# Side-chain changes in a minibinder against dihydrodipicolinate reductase

The target was dihydrodipicolinate reductase from Thalassobacter, possibly a single domain of it.

Target sequence: MELNENDHLILNADGSLSGEFGGAVTRGTWVVRDGFWCRELSAGPRGPSPEDCQLWAQEGSSINVTRDQGRGGSFVYEIS

Starting minibinder: QLKFFFKGLNSEDKEEVMDFIIGIGSLILELLEENGEEVEQIVFNFNPEHFPFKNEDASRDMEEFIKAMQKAIKALKKKKQ

Structure prediction before any mutation:
């Protein structure tokens, strides 16, 4: 991924988020609910995005994130 | 350093990278609140010159960020139970 020099993300404890990421204005909200991390975007890299509640699981040195309450697509991030 | 970390994860899907960063920051905020810490905001800057980890102290700051991330994810599992 190519990052722009002005890319930044601001996360507030009140559940709001804002910034610019991937060259796009980003705004929305987040909340932890029922063991899922949820976020909704009014603006983002792919435009507005409806609430997506994601299952976050650590598997050894990686983190597996599965969308749609653990029923959707998944992606994996390596730690270190 | 954080820049290297993101390039190694998923450079093709900006939304996945964004969700990961926002998710980690959010979980860290939740963990800090549970421990009685008064942290109202976390800011991630991705400008190479102003990247959060911009010198030899960067590897130590990265280790602390990773530890906080792992702890926050563990706390999320605990809340689900």
């Amino acid at each position: 991924m190519e990052l722009n020099e002005n890319d930044h993300l601001i996360l507030n404890a009140d559940g709001s988020l804002s910034g610019e990421f991937g060259g796009a204005v980003t705004r929305g909200t987040w909340v932890v609910r029922d063991g899922f991390w949820c976020r909704e975007l009014s603006a983002g890299p792919r435009g507005p995005s409806p609430e997506d509640c994601q299952l976050w699981a650590q598997e050894g040195s990686s983190i597996n994130v599965t969308r749609d309450q653990g029923r959707g697509g998944s992606f994996v991030y390596e730690i270190s | 350093q954080l820049k290297f970390f993101f390039k190694g994860l998923n450079s093709e899907d900006k939304e996945e990278v964004m969700d990961f960063i926002i998710g980690i920051g959010s979980l860290i905020l939740e963990l800090l609140e549970e421990n009685g810490e008064e942290v109202e905001q976390i800011v991630f800057n991705f400008n190479p010159e102003h990247f959060p980890f911009k010198n030899e102290d960067a590897s130590r700051d990265m280790e602390e960020f990773i530890k906080a991330m792992q702890k926050a994810i563990k706390a999320l599992k605990k809340k689900k139970q």

All structures and binding outcomes described here came from computational prediction, and none was measured.

## The central helix and the paired strand

Trial 1 made Phe20Val and Gln70Tyr in the starting binder. Phe20, on its central helix, lay against target Trp56, Ile63 and Tyr77, while Gln70, on its C-terminal helix, grazed target Gln58 and Ile79. The score was essentially unchanged, and the start remained the running best. Val20 reached only target Phe75 and Tyr77, whereas Tyr70 hydrogen-bonded to target Gln58 and covered Ile63 and Ile79, so a gain may have offset a loss.

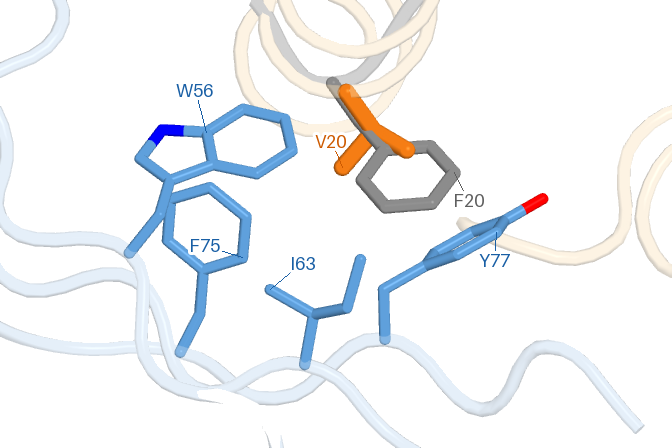
Phe20Val near target Trp56, Ile63, Phe75 and Tyr77, with the old side chain gray, the new one orange and target residues blue. Here and below, any dashes link polar atoms that lie close in one sampled model; only those that persist from model to model count as bonds in the text.

Trial 2 combined Glu15Ser, Gln41Arg, Phe44Asp and Asn47Gln. Binder Glu15 formed salt bridges with target Arg39 and Arg46, and Asn47 met target Glu5. On the binder's strand, Gln41 touched target Ile10 and Asn12, and Phe44 covered target Leu9 and Leu11. The set was expected to hurt severely, and no reliable complex emerged. Removing salt bridges and placing a charge against leucines were both plausible causes.

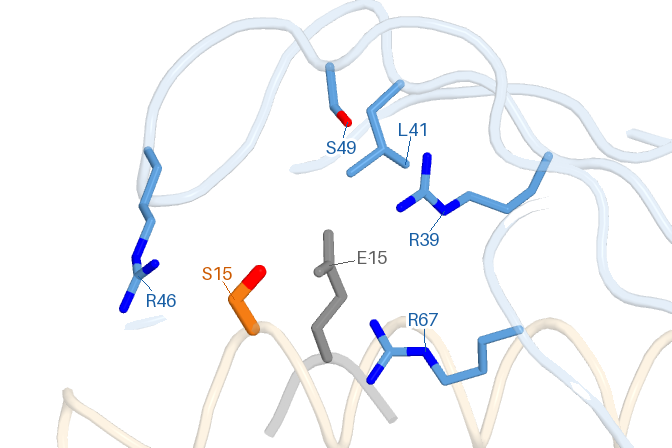
Glu15Ser with target Arg39, Arg46, Ser49 and Arg67.

Trial 3 introduced Glu16Phe and Ser26Tyr into the central helix. Glu16 rested on target Phe75, and Ser26 sat against target Trp30 and Trp37, hydrogen-bonding to the latter. The variant was inferior by the score, and its placement was uncertain. Tyrosine may have been too large for the space beside the tryptophans.

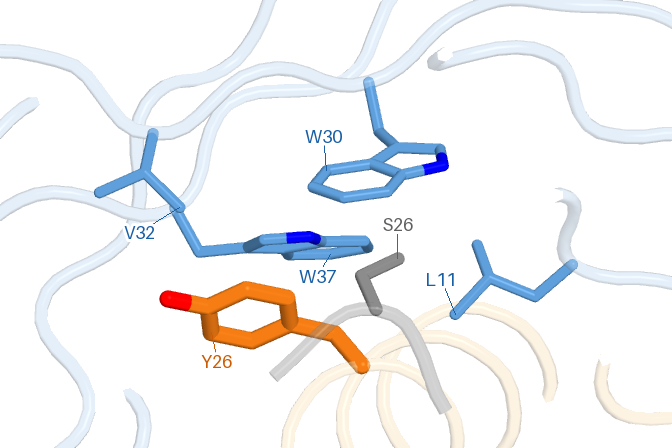
Ser26Tyr with target Leu11, Trp30, Val32 and Trp37.

In trial 4 the changes were Ser11Ala, Leu29Ile and Leu76Ser. Binder Ser11 shared a backbone hydrogen bond with target Met1, Leu29 touched target Leu11, Asn12 and Trp30, and Leu76 met target Gly35. Together they were expected to hurt. Ile29 retained similar neighbours, but Ala11 and Ser76 made no lasting contact, suggesting that the edges of the interface had loosened.

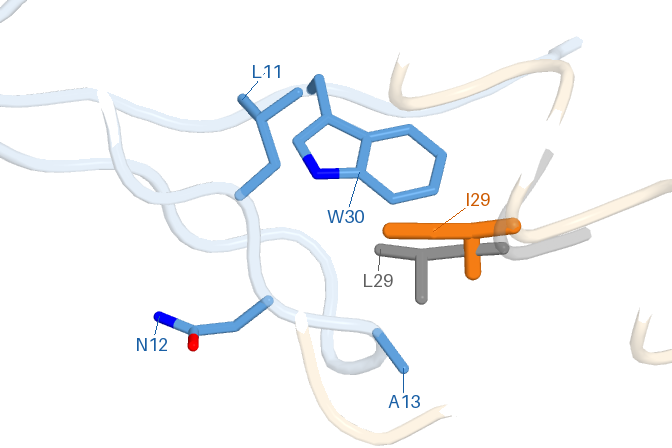
Leu29Ile with target Leu11, Asn12, Ala13 and Trp30.

Trial 5 comprised Asn10Gly, Glu16Tyr and Phe44Leu. Binder Asn10 brushed target Met1, Glu16 touched target Phe75, and Phe44 lay over target Leu9 and Leu11. This design scored below the running best. Tyr16 added contacts with target Arg67 and Tyr77, but Leu44 kept only the backbone bond to target Leu9. The smaller side chain probably could not replace the ring's packing.

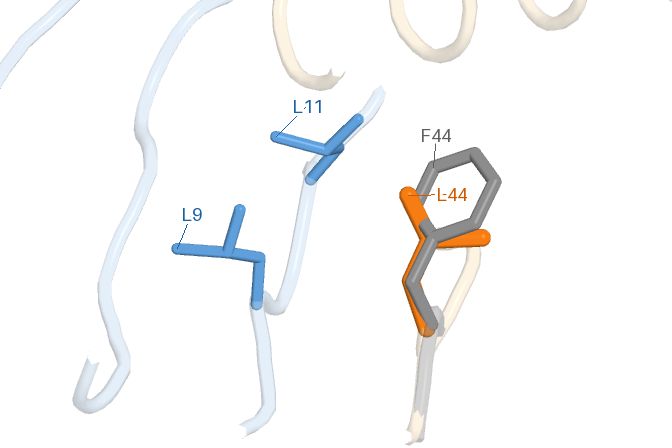
Phe44Leu with target Leu9 and Leu11.

## The helix ends and flanking loops

Trial 6 made Leu9Lys, Lys14Phe, Ile42Tyr and Ile66Val. Binder Leu9 leaned on target Tyr77, Lys14 met target Met1 and hydrogen-bonded to Gly22, Ile42 paired with the backbone of target Leu11, and Ile66 touched target Ile79. The result was far inferior by the score. With no dependable pose, the cause remained open, although lost hydrophobic packing at binder position 9 may have contributed.

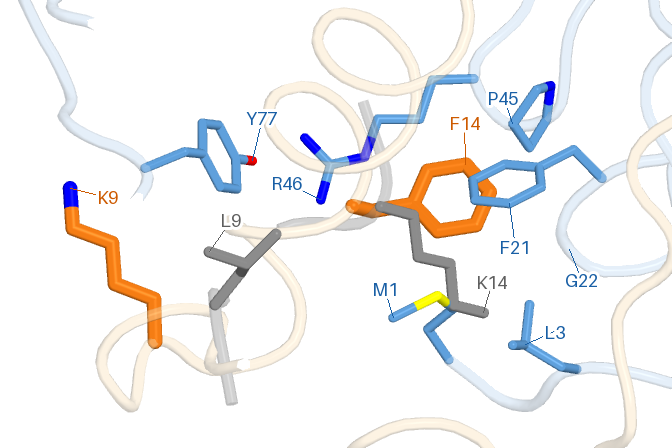
Lys14Phe and Leu9Lys with target Met1, Gly22, Arg46 and Tyr77.

Trial 7 brought together Glu16Ile, Leu29Trp, Glu30Ile and Ile42Lys. Binder Glu16 touched target Phe75, Leu29 and Glu30 both bordered target Trp30, and Ile42 bonded to the backbone of target Leu11. These changes were expected to hurt greatly, and the binder could not be placed with confidence. Crowding by the new tryptophan was one possible explanation.

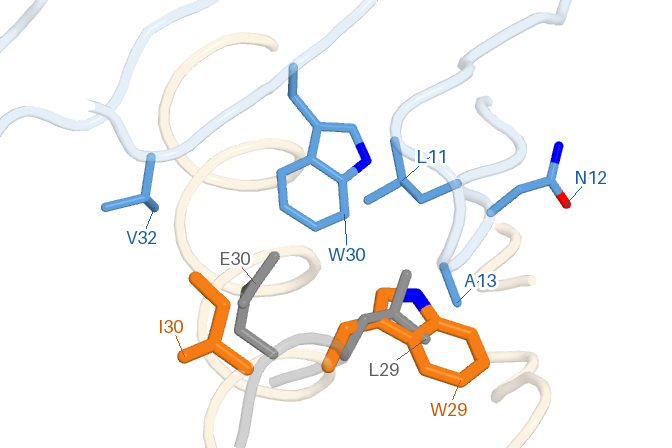
Leu29Trp and Glu30Ile with target Leu11, Asn12, Trp30 and Val32.

Trial 8 tested Glu40Leu, Phe44His and Ile66Lys. Binder Glu40 made a backbone bond to target Ala13, Phe44 covered target Leu9 and Leu11, and Ile66 met target Ile79. By the score, the variant was much inferior. No trustworthy arrangement was found, perhaps because two hydrophobic contact residues had become polar.

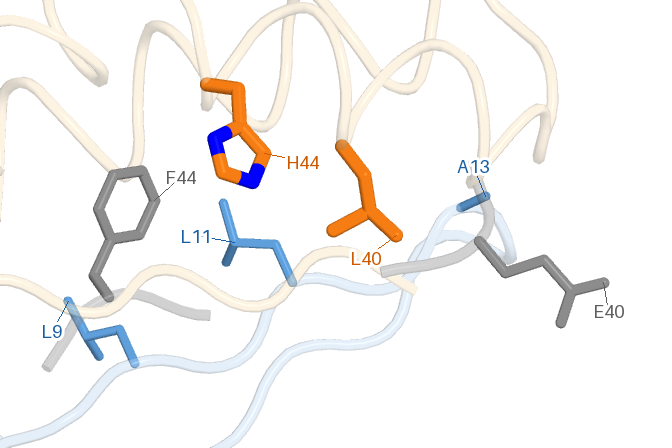
Phe44His and Glu40Leu, superimposed on the earlier design's pose, with target Leu9, Leu11 and Ala13.

Trial 9 consisted of Glu40Val, Phe46Gln and Met69Leu. Binder Glu40 paired with target Ala13, Phe46 nestled among target Leu3, Asp7, His8, Leu9 and Phe21, and Met69 touched target Ile63 and Ile79. The combination was expected to hurt badly and gave no reliable pose. A flexible, polar glutamine was probably a poor substitute for a ring in that largely hydrophobic pocket.

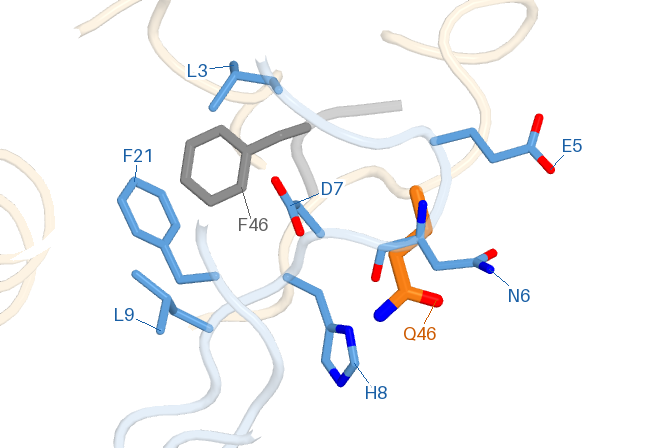
Phe46Gln, superimposed on the earlier design's pose, with target Leu3, Asp7, His8, Leu9 and Phe21.

## The C-terminal helix and the central helix

Trial 10 made Met62Lys and Lys74Glu in the C-terminal helix, where neither original residue touched the target consistently. The pair was superior by the score and became the running best. Neither new residue made steady contact either. Elsewhere, binder Ile22 exchanged target Leu17 for Leu9 and Arg39, binder Leu76 gained target Val32, and binder Ser11 lost its bond to target Met1. These shifts did not clearly explain the improvement.

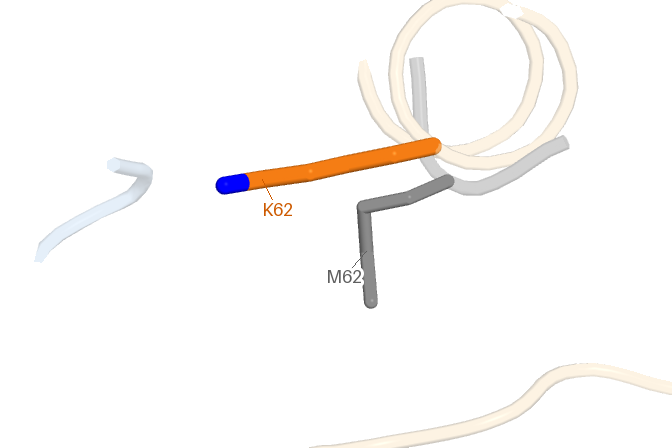
Met62Lys, with no target residue near enough to be drawn.

Trial 11 added Ile24Leu, Glu40Asp and Lys79Arg to that design. Binder Ile24 touched target Trp56, Glu40 bonded to target Ala13, and Lys79 skimmed target Val32, Asp34 and Gly35. The changes were expected to hurt. Leu24 and Asp40 preserved the old contacts, while Arg79 had no stable partner. Binder Leu27 and Leu29 lost target Trp37 and Trp30, respectively, so the central helix may have sat less snugly.

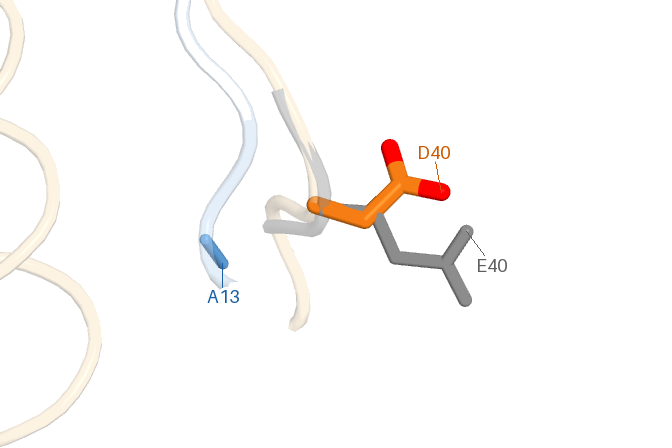
Glu40Asp with target Ala13.

Trial 12 combined Asp19Glu, Phe20Tyr and Gln70Lys. Binder Asp19 formed salt bridges with target Arg39 and Arg67 and a hydrogen bond with Gln54, close to target Asp52. Binder Phe20 lay on target Trp56, Ile63 and Tyr77, and Gln70 on target Gln58. The design proved inferior by the score. Glu19 and Tyr20 kept those partners, but Lys70 moved to target Ile79, and binder Glu15 lost its salt bridge to target Arg39. The longer acid may have disturbed the charge network.

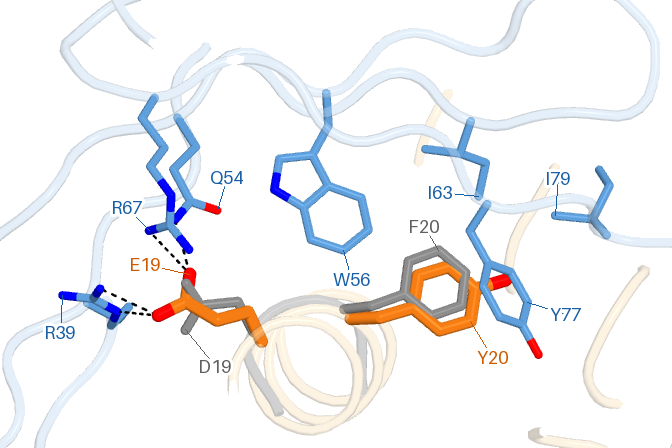
Asp19Glu and Phe20Tyr with target Arg39, Gln54, Trp56, Arg67 and Tyr77.

Trial 13 introduced Lys14Pro, Glu30Arg, Phe46His and Leu76Met. Binder Lys14 contacted target Met1 and Gly22, Glu30 touched target Val32, Phe46 filled the pocket by target Leu9 and Phe21, and Leu76 met target Val32, Gly35, Phe36 and Trp56. The effect was expected to be about neutral, and the changes were not retained. His46 kept the backbone bond to target Asp7 but lay against Leu3, Asn4 and Glu5. New contacts from Pro14 to target Pro45 and Arg46, Arg30 to target Trp30, and Met76 to target Trp37 may have compensated.

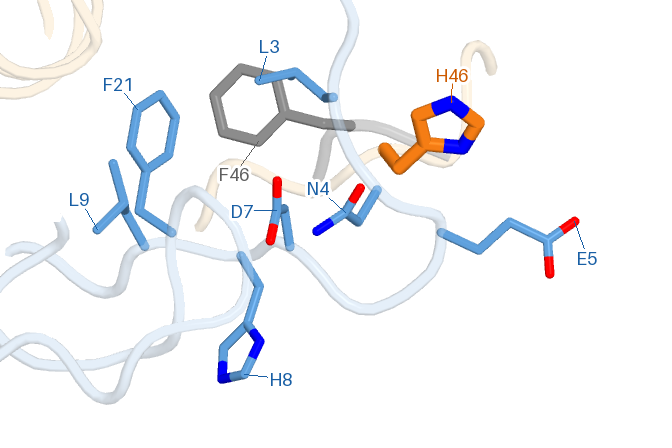
Phe46His with target Leu3, Asn4, Glu5, Asp7, Leu9 and Phe21.

In trial 14 the changes were Gln70Ser, Lys79Ala and Lys80Arg. Binder Gln70 rested on target Gln58, Lys79 grazed the target loop around Gly35, and Lys80 touched that glycine. The set was expected to help and was carried forward. Ser70 hydrogen-bonded to target Gln58, and Arg80 bonded to the backbone of target Gly35 while reaching Phe36 and Leu55; Ala79 stayed peripheral. The new bonds plausibly secured the helix, though no change was tested alone.

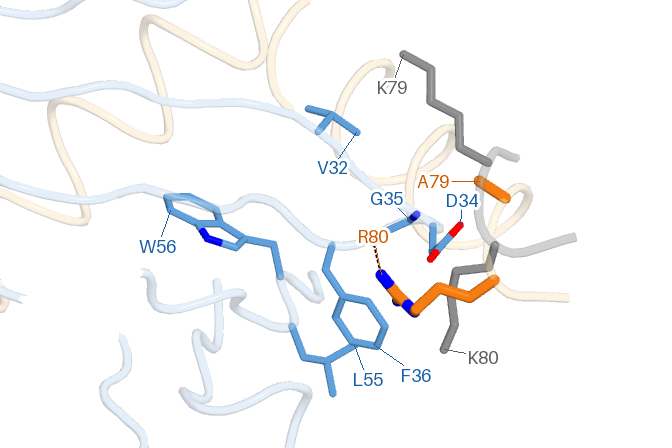
Lys80Arg and Lys79Ala with target Asp34, Gly35, Phe36 and Leu55.

## The tryptophan patch and the strand edges

Trial 15 made Ser26Ile, Leu29Phe and Gln41Arg. Binder Ser26 and Gln41 hydrogen-bonded to target Trp37 and Asn12, respectively, and Leu29 touched target Leu11, Asn12 and Trp30. By the score, this was inferior to the running best. All three replacements still lay against the target, but neither original hydrogen bond survived. Added bulk apparently did not make up for them, even though binder Glu30 now bonded to target Trp37.

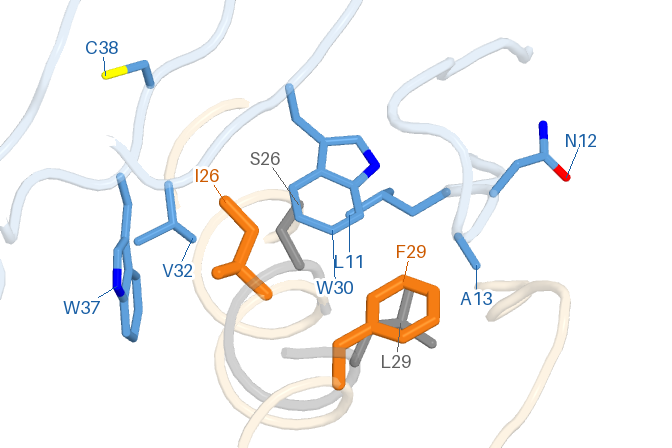
Leu29Phe and Ser26Ile with target Leu11, Asn12, Trp30 and Trp37.

Trial 16 comprised Glu16Asp, Ile42Val, Phe44Tyr and Ile73Leu. Binder Glu16 touched target Phe75, Ile42 and Phe44 paired with the target strand at Leu11 and Leu9, and Ile73 contacted target Trp56, Ala57, Gln58 and Ile63. Superior by the score, the variant became the running best. Asp16 gained a salt bridge to target Arg67, and Tyr44 covered both target leucines, where Phe44 had by then packed only against Leu11. Val42 and Leu73 preserved existing contacts, while binder Gly8 and Asn10 gained backbone bonds to target Glu78 and Val76. Any of these gains could have contributed.

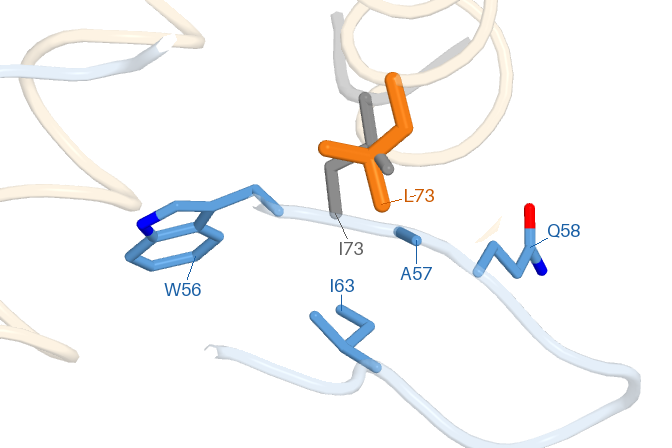
Ile73Leu with target Trp56, Ala57, Gln58 and Ile63.

Trial 17 tested Phe5Trp, Asn10Ile, Ser26Lys and Phe46Tyr. Binder Phe5 brushed target Tyr77, Asn10 and Ser26 hydrogen-bonded to target Val76 and Trp37, respectively, and Phe46 occupied its pocket. The changes were expected to hurt substantially. Trp5 gained a backbone bond with target Tyr77, but Ile10 and Lys26 lacked the former side-chain hydrogen bonds, and Tyr46 no longer reached target His8, Leu9 or Phe21. Binder Ile24 and Leu27 also left target Trp56. Because a similar pocket loss was tolerated in trial 13, position 46 was probably not solely responsible.

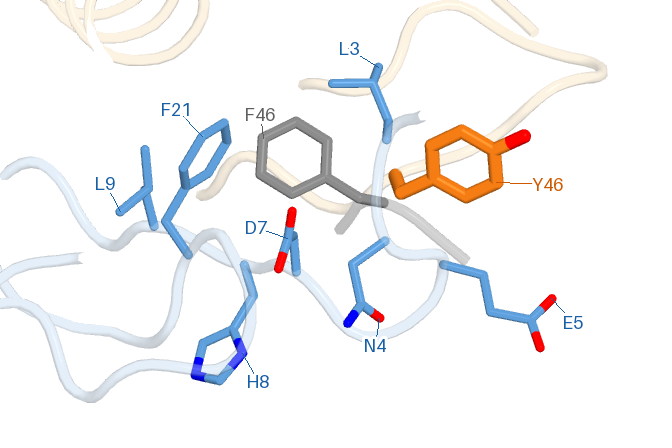
Phe46Tyr with target Leu3, Glu5, Asp7, Leu9 and Phe21.

Trial 18 combined Gly8Lys, Leu9Ala, Gln41Glu and Ser70Gln. Binder Gly8 paired with the backbone of target Glu78, Leu9 lay on target Phe75 and Tyr77, and Gln41 and Ser70 hydrogen-bonded to target Asn12 and Gln58. The outcome was inferior by the score. Lys8 and Ala9 both touched target Tyr77, and Glu41 and Gln70 kept their neighbours, but hydrogen bonds disappeared at binder positions 8, 10, 41 and 70. That loss likely outweighed new contacts from binder Phe5 and Phe6.

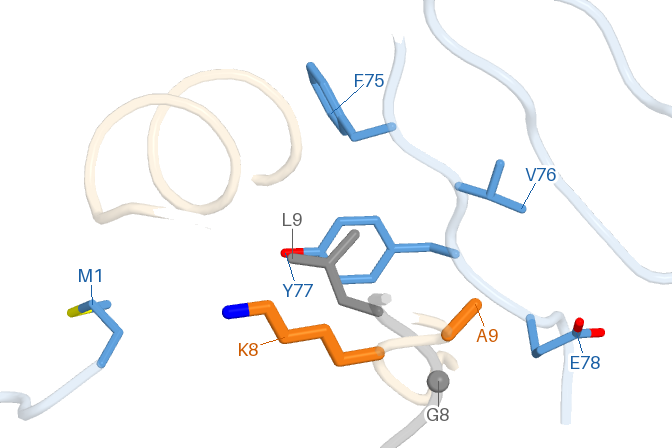
Leu9Ala and Gly8Lys with target Phe75, Val76, Tyr77 and Glu78.

## The whole interface

The overall best was the trial 16 design, which carried Glu16Asp, Ile42Val, Phe44Tyr, Met62Lys, Gln70Ser, Ile73Leu, Lys74Glu, Lys79Ala and Lys80Arg. It was far superior to the start by the score, and its interface was predicted with confidence. In this complex, binder Lys62 reached target Ile79 and Ser80.

Final sequence: QLKFFFKGLNSEDKEDVMDFIIGIGSLILELLEENGEEVEQVVYNFNPEHFPFKNEDASRDKEEFIKAMSKALEALKKARQ

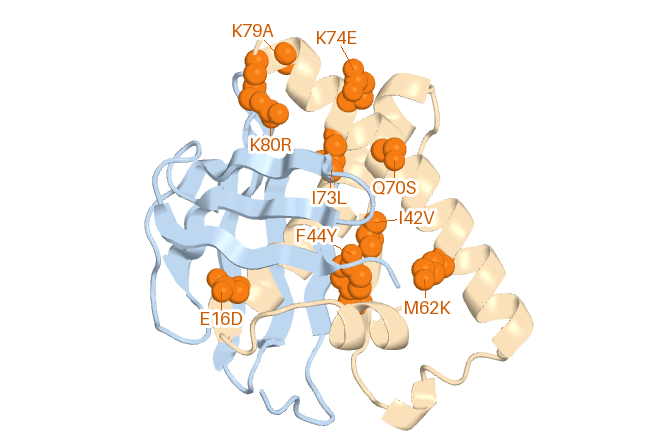
The final complex, with the target pale blue, the binder pale orange and side chains that differ from the start as orange spheres.

Since changes always came in groups, preferences at single positions remained inferences. The predictions favored a central helix with acids at binder positions 15, 16 and 19 facing target Arg39 and Arg67, with aspartate at the latter two. Hydrophobic binder residues 17, 18, 20, 21, 22, 24, 27 and 29 covered the surface around target Phe21, Trp30, Trp37 and Trp56. Position 26 did best as a small, hydrogen-bonding serine, and 29 as leucine.

Around that helix, the predictions favored backbone pairing on both flanks, from binder residues 40, 42, 44 and 46 to the target segment Asp7 to Ala13, and from binder Gly8 and Asn10 to target Glu78 and Val76. The preferred binder side chains were leucine at 9, glutamine at 41, tyrosine or phenylalanine at 44, and phenylalanine at 46, where histidine was tolerated once. The C-terminal helix contributed hydrophobic residues at 66, 69, 73 and 76, with hydrogen bonds from Ser70 and Arg80. The predictions disfavored designs with larger residues at 26, hydrophobic or aromatic residues at 16, or aspartate, histidine or leucine at 44.